The site on this DUF1579 domain-containing protein from Neisseria posed a mixed chemical problem. Its strands and loops placed many acidic side chains among aromatic rings and a few basic groups, so a binder had to cover nonpolar surface without stranding the charges beside it. The binder was a 124-residue nanobody. All structures and outcomes here came from computational prediction, and none from experiment.

Target sequence: MSLTLKFVLTAGLLLLGFQAAAQDIPQAFQGKWAGRAEGKVSPKHIRALCAMGYDENAAMDNVDVSEDSGFYIEIGKKSIELKGWEWGAKYTKLNYRIYSPDKIAGTARVREEEPEQGTQIYNDNFEFSLNRGVLTQRFRDFSTDGSGKKVWRTRTLMRCK

Starting nanobody: QVQLVESGGGLVQAGGSLRLSCAASGRTSSIAIMGWFRQAPGKEREFVAAILWSDGSTYYADSVKGRFTISRDNAKNTVYLQMNSLKPEDTAVYYCAAKGYSPHLYDLNNMRYWGQGTQVTVSS

This is the structural model for those sequences.
Amino acid sequence: MSLTLKFVLTAGLLLLGFQAAAQDIPQAFQGKWAGRAEGKVSPKHIRALCAMGYDENAAMDNVDVSEDSGFYIEIGKKSIELKGWEWGAKYTKLNYRIYSPDKIAGTARVREEEPEQGTQIYNDNFEFSLNRGVLTQRFRDFSTDGSGKKVWRTRTLMRCK
Amino acid sequence: QVQLVESGGGLVQAGGSLRLSCAASGRTSSIAIMGWFRQAPGKEREFVAAILWSDGSTYYADSVKGRFTISRDNAKNTVYLQMNSLKPEDTAVYYCAAKGYSPHLYDLNNMRYWGQGTQVTVSS
């Protein structure tokens, strides 16, 4: 067989091995991203929310009336965590595909915690995409028609400095 | 840390109207959605209506659309359920419920705060 065939097979094996070994989420996604569960996002709100993640009580005294609607997503090499005012969610057992440097999608086991309501564990689909420094999350949430069906929804987040 | 208190239940004739109120107190800035659920004897609790706190959007179960209206009074931290054209099948304990913001904001099967309930009885 030609040298070209060996190169193609070697490259294919390297790509498969690289994808299998490089289960890290691309660096462009990694970091802290601030957004809102509902409502419009402003630079002022994003700055306050990014500060809130360390000292939530101090920052919340000076944020607008939608302060509790804010949350952030922390994306690491192999981790995704969501944090709101009095709740948190950790994605575990990540199973995802890197479609491009700016798009990943897959499934995870989610551990959601609230101090007074306890823990909920469920499986979920997720998608993250990047465009000019804006993170878009596609996620499943319930339809607003009371049917109990889930639909895809989106939200956008801005990187914390 | 939110408390919910319902009022306005009672006995009403079929075809009549009734208005329920739910007053919220405590850390009410944490409320994202408030709504009404009901439970008839021997049945599972079911969704009736909800209102999104941020923009006032309303949502209804199919069984009550066109007959029930949910509304709010921000100054009083109170949510109302106007129930018109009542039927005997609307007989139930009605619960006010609320939830905060979460990754699945519209998961109405996971409400955090609950009132004690108010009985509505619709006679023929």

Numbering runs sequentially along each chain, without an antibody scheme. In the starting model, binder CDR3 made most of the contacts, reaching target W87 and the stretch from R140 to T144, while CDR2 lay near target E38 and CDR1 near target W85. Each variant was built on, and compared with, the best design so far, called the incumbent.

## Variant 1: L52R

In the presence of L52R, predicted binding to the target appeared enhanced. In CDR2, leucine had rested against target E38, offering only hydrocarbon to a carboxylate. Arginine formed a salt bridge with it, which probably outweighed the cost of approaching the positive target R153. This variant became the incumbent.

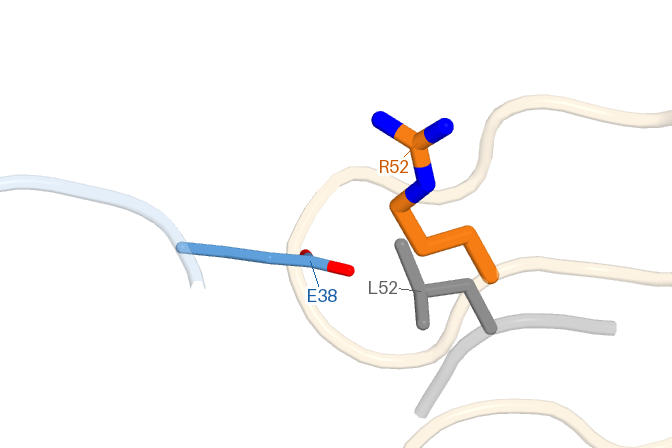
L52R beside target E38, with the old side chain in gray, the new one in orange and target residues in blue. Only one of the repeated predictions is pictured each time, with dashes for its possible hydrogen bonds; the text counts only contacts that most of the models share.

## Variant 2: R27S+N109Q

The R27S+N109Q variant showed poorer predicted binding and was set aside. In CDR1, R27 had made a salt bridge with target D68, hydrogen-bonded to S66 and leaned on W85; serine kept no stable contact. In CDR3, Q109 merely grazed target G148, where asparagine had had no steady partner. Losing the arginine seemed the likelier cause, although neither mutation was tested alone.

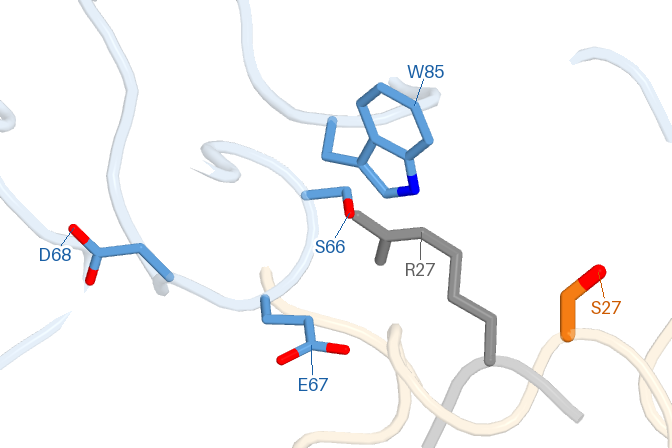
R27S with target S66, E67, D68 and W85.

## Variant 3: S30H

Modelled binding by the S30H variant trailed that of the incumbent. The CDR1 serine had sat against target D68 and hydrogen-bonded to it through the backbone. Histidine instead lay against target S66 and W85, hydrogen-bonding to the latter, while binder R27 lost its own contact with W85. In this setting the exchange apparently cost more than it returned, and serine stayed.

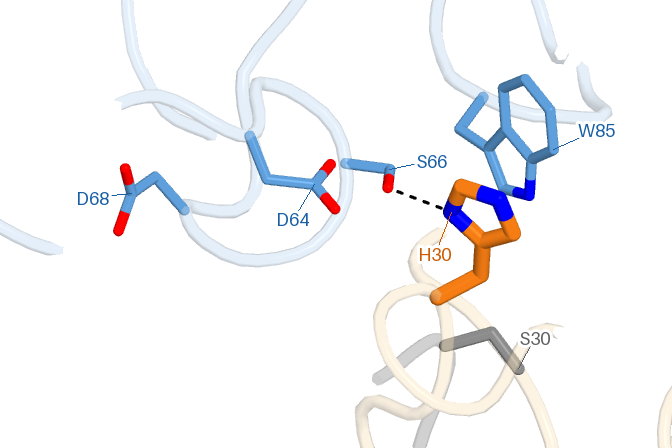
S30H with target D64, S66, D68 and W85.

## Variant 4: D107N

With D107N introduced, the predicted affinity of the binder for the target held steady. Aspartate and asparagine at this CDR3 position both lay against target F142, and binder H104 gained contact with target D141. The negative charge therefore seemed dispensable, but the incumbent was retained.

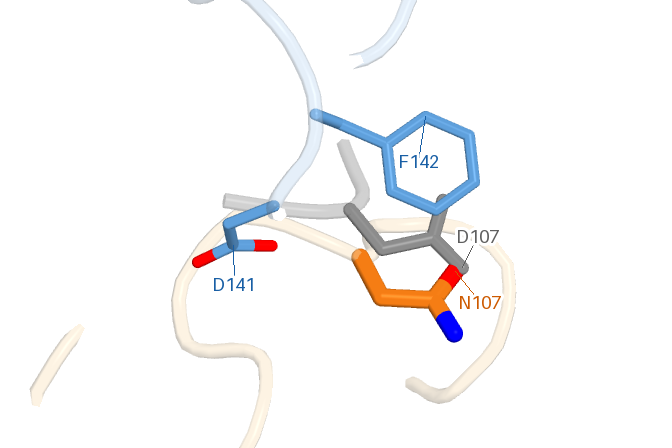
D107N with target D141 and F142.

## Variant 5: R52S

In the presence of R52S, computed binding appeared diminished. Serine replaced the salt bridge to target E38 with a hydrogen bond. Binder D55 was now close to the like-charged E38, as in the starting design, and binder Y106 lost contact with target F142. Since both leucine and serine fared worse than arginine, positive charge was probably what suited this spot. R52 remained.

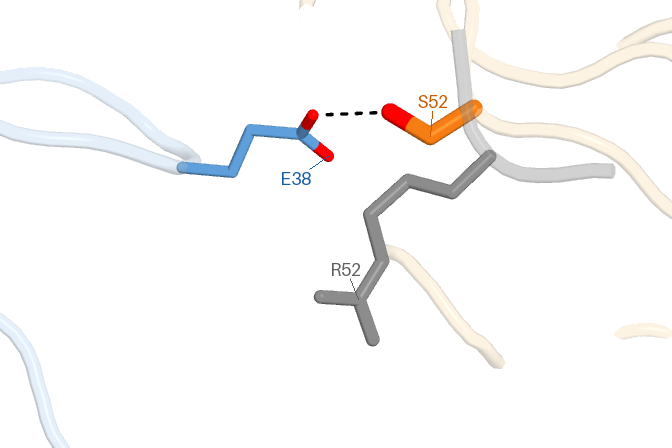
R52S with target E38.

## Variant 6: Y59L+D107N

The Y59L+D107N variant showed weaker modelled binding and was dropped. Leucine in CDR2 still touched target T144, as tyrosine had. N107 kept the contact with target F142 and added a backbone hydrogen bond to D141. Because D107N alone had been neutral, suspicion fell on Y59L. A flat ring may cover T144 better than a branched chain, though the contacts themselves did not explain the loss.

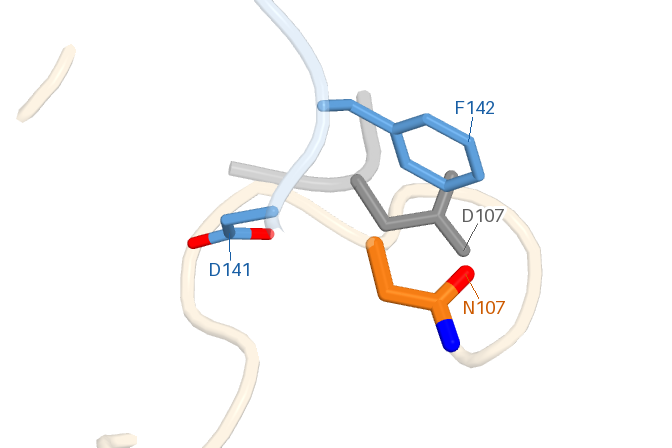
D107N, one of this variant's mutations, with target D141 and F142.

## Variant 7: S30G+Y106W

Predicted binding by the S30G+Y106W variant resembled that of the incumbent, which stayed in place. Glycine preserved the backbone hydrogen bond to target D68 but gave up serine's packing there. In CDR3, tryptophan kept tyrosine's backbone hydrogen bond to target D141 and its contacts with D141, F142 and T144, while losing the E38 hydrogen bond and the R153 contact. Binder R27 gained a salt bridge with target E86. Both mutations seemed tolerated, although opposing effects could have cancelled.

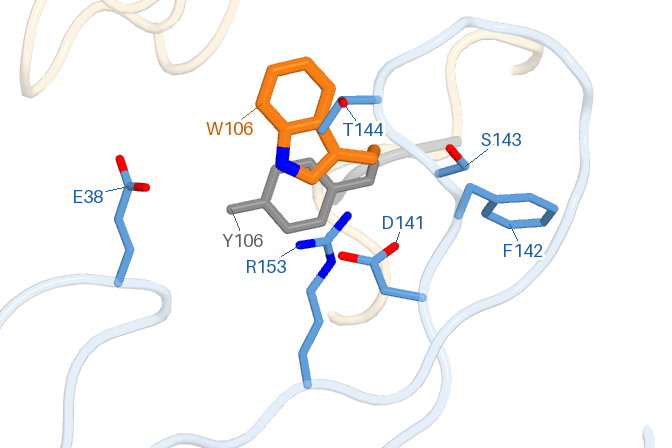
Y106W with target E38, D141, F142, S143, T144 and R153.

## Variant 8: Y59F

With Y59F introduced, computed affinity was essentially unchanged. Phenylalanine lay against target T144 just as tyrosine had. Taken with the leucine variant, this suggested that the ring mattered at binder position 59 and the hydroxyl did not. The incumbent kept its tyrosine.

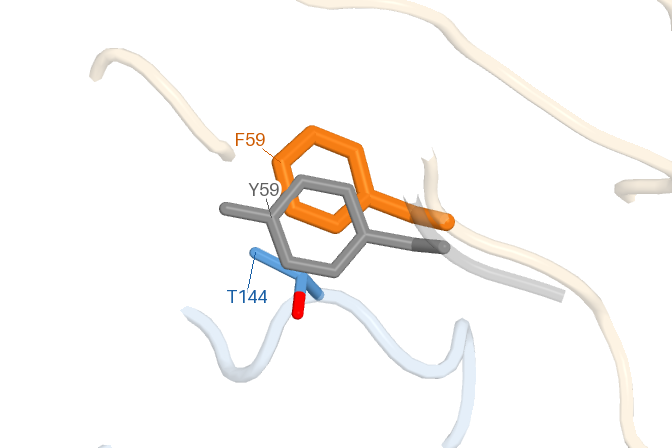
Y59F with target T144.

## Variant 9: S29L+R112H

In the presence of S29L+R112H, predicted binding appeared reduced, and neither mutation was kept. In CDR1, S29 had brushed target S66 and D68, whereas leucine found no stable partner. In CDR3, R112 had only skimmed target E86, E114 and P115 in the incumbent, and histidine hydrogen-bonded to E114. Removing a positive charge near these glutamates may have hurt despite the new bond, but the two mutations were not separated.

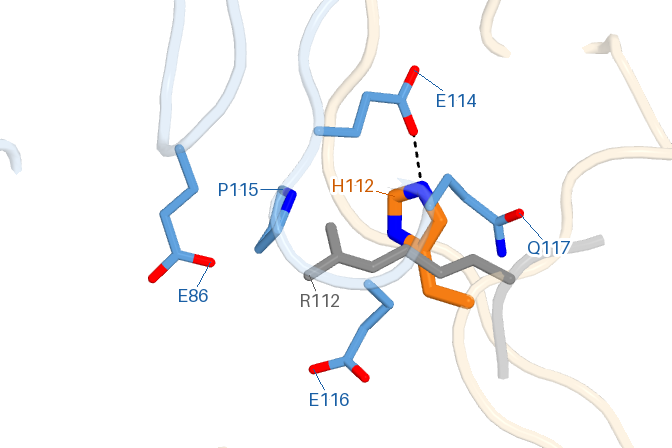
R112H with target E86, E114, P115, E116 and Q117.

## Variant 10: S30H+P103Y

The S30H+P103Y variant showed far better predicted binding and became the incumbent. In CDR3, proline had touched target W87 and E112. Tyrosine kept those contacts, extended to L82, A89 and Y91, and hydrogen-bonded to Y91. Its ring appeared to fill a largely nonpolar patch on the target's strands that proline had left partly uncovered.

H30 replaced serine's backbone hydrogen bond to target D68 with one from its side chain and also touched W85. Elsewhere, binder Y101 gained a hydrogen bond to target E38, and binder H104 settled against target D141 and F142. Since S30H alone had been unfavorable, P103Y was the likelier source of the gain.

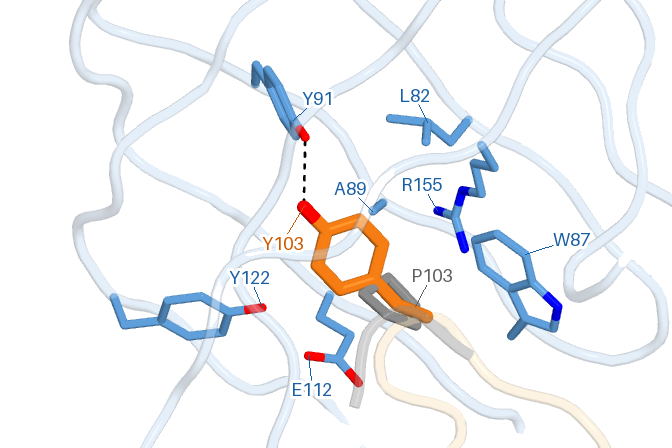
P103Y with target L82, W87, A89, Y91, E112, Y122 and R155.

## Variant 11: S102N+L105Y

Modelled binding by the S102N+L105Y variant fell far behind that of the incumbent, and the pair was discarded. In CDR3, S102 had lightly touched target W87 and E114; asparagine pressed against both and hydrogen-bonded to E114. L105 had rested on target E38; tyrosine added contact with A37 and a hydrogen bond to E38, but lost the backbone hydrogen bond to D141.

Binder H104 also lost its hydrogen bond to the backbone of target R140 and its contacts with D141 and F142. One or both larger side chains probably shifted CDR3 away from that strand, a loss the new hydrogen bonds did not repay.

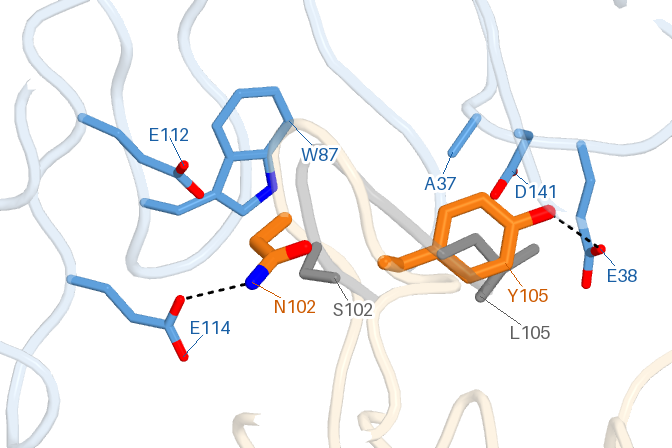
L105Y and S102N with target A37, E38, W87, E112, E114 and D141.

## Variant 12: H30S

With H30S introduced, predicted affinity stayed about level. Histidine's hydrogen bond to target D68 and its packing against D68 and W85 gave way to a faint contact with D68. This reversion left P103Y as the only difference from the previous incumbent, so the tyrosine accounted for the large gain in variant 10. H30 was carried forward, though it seemed to add little.

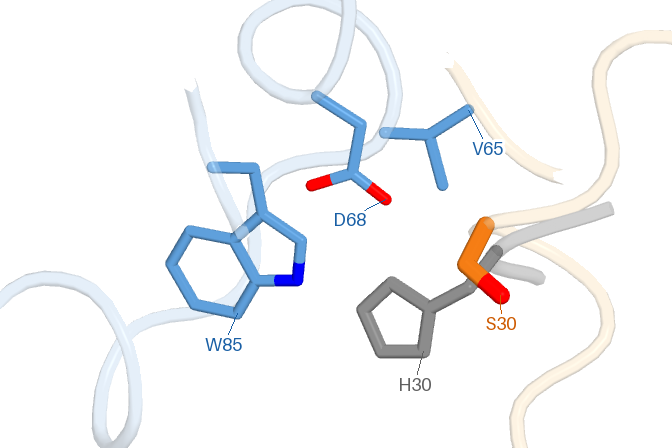
H30S with target V65, D68 and W85.

## Variant 13: R52K+Y103R

In the presence of R52K+Y103R, modelled binding appeared weakened, so the incumbent stood. Lysine preserved the salt bridge with target E38. R103 still touched target W87, Y91 and E112 and hydrogen-bonded to Y91, adding a hydrogen bond to Y122 and a salt bridge with D124, but it lost L82 and A89. Trading nonpolar coverage for a partly buried charge was a plausible cause, although a cost from R52K could not be excluded.

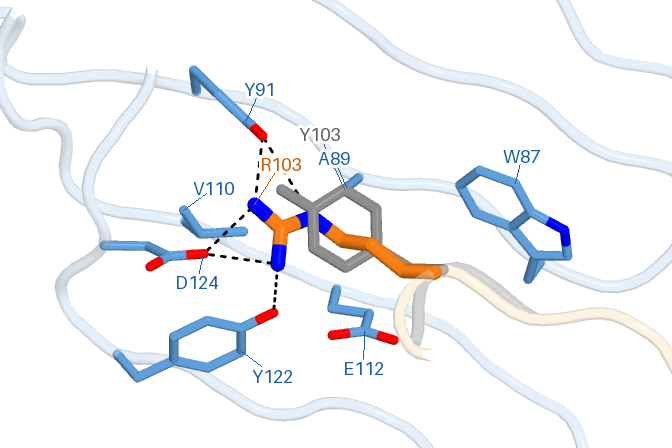
Y103R with target W87, A89, Y91, V110, E112, Y122 and D124.

## Variant 14: Y106D

The Y106D variant showed poorer computed binding and was not kept. Aspartate retained the backbone hydrogen bond to target D141 and the contacts with D141 and T144, and it turned tyrosine's packing against R153 into a salt bridge. It also put a negative charge next to D141. That repulsion and the missing ring probably outweighed the new ion pair, consistent with the apparent tolerance of tryptophan here.

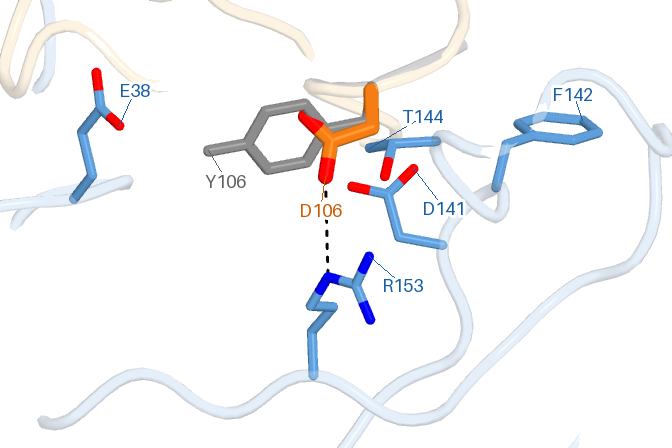
Y106D with target E38, D141, F142, T144 and R153.

## Variant 15: S29Y+L108H

Predicted binding by the S29Y+L108H variant was comparable to that of the incumbent. Tyrosine in CDR1 reached target V65, where serine had made no stable contact, and histidine in CDR3 lay against target T144 as leucine had. The added contact brought no evident net benefit, and neither mutation was carried forward.

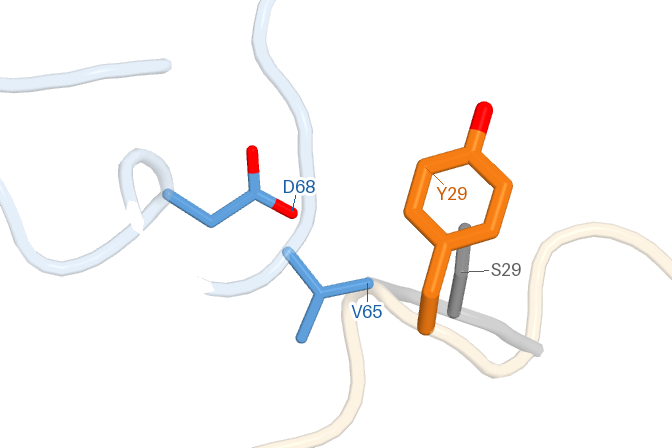
S29Y with target V65 and D68.

## Variant 16: S57D+S102G

With S57D+S102G introduced, the predicted affinity of the binder for the target rose, making this the new incumbent. Position 57 in CDR2 had no steady target contact before or after. G102, like serine, only grazed target W87 and E114, and now also R155. Elsewhere, binder R52 added packing against target E38, and binder N109 hydrogen-bonded to the backbone of target G146. The mutated residues' own contacts did not explain the gain. Glycine may have let CDR3 settle more comfortably, but neither mutation was tested alone.

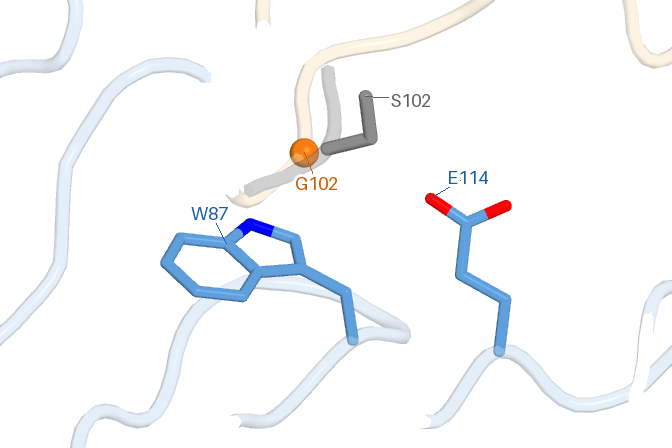
S102G with target W87 and E114.

## The resulting design

Variant 16 was the best overall, carrying S30H+L52R+S57D+S102G+P103Y. Its predicted binding was far better than that of the starting nanobody, and its interface was modelled with confidence.

Final nanobody: QVQLVESGGGLVQAGGSLRLSCAASGRTSHIAIMGWFRQAPGKEREFVAAIRWSDGDTYYADSVKGRFTISRDNAKNTVYLQMNSLKPEDTAVYYCAAKGYGYHLYDLNNMRYWGQGTQVTVSS

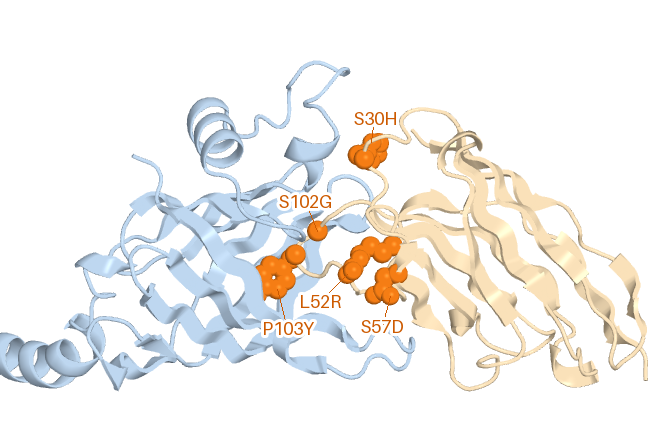
The final complex, with the target in pale blue, the binder in pale orange and side chains that differ from the start as orange spheres.

The predictions favored an interface carried by CDR3 and supported by CDR2. The clearest preferences were for tyrosine at binder position 103, covering target L82, W87, A89 and Y91, and for arginine at binder position 52, paired with target E38. Binder H104, L105 and Y106 held target R140 to T144, partly through backbone hydrogen bonds, while binder Y101 spanned target A37, E38, D68 and S69. Aromatic rings appeared to suit binder positions 59 and 106, beside target T144. On the weaker evidence of paired mutations, the models also favored a small residue at binder position 102 and keeping R27 and R112 near the target's acidic groups. Binder position 107 accepted asparagine, and position 30 accepted serine or histidine once Y103 was present.

The predictions disfavored removing the positive charge at binder position 52, placing an acid at 106 beside target D141, and enlarging 102 and 105 together. Arginine at 103 was also suspect. New polar contacts did not rescue the variants that gave up aromatic coverage or loosened CDR3's hold on the target strand around D141.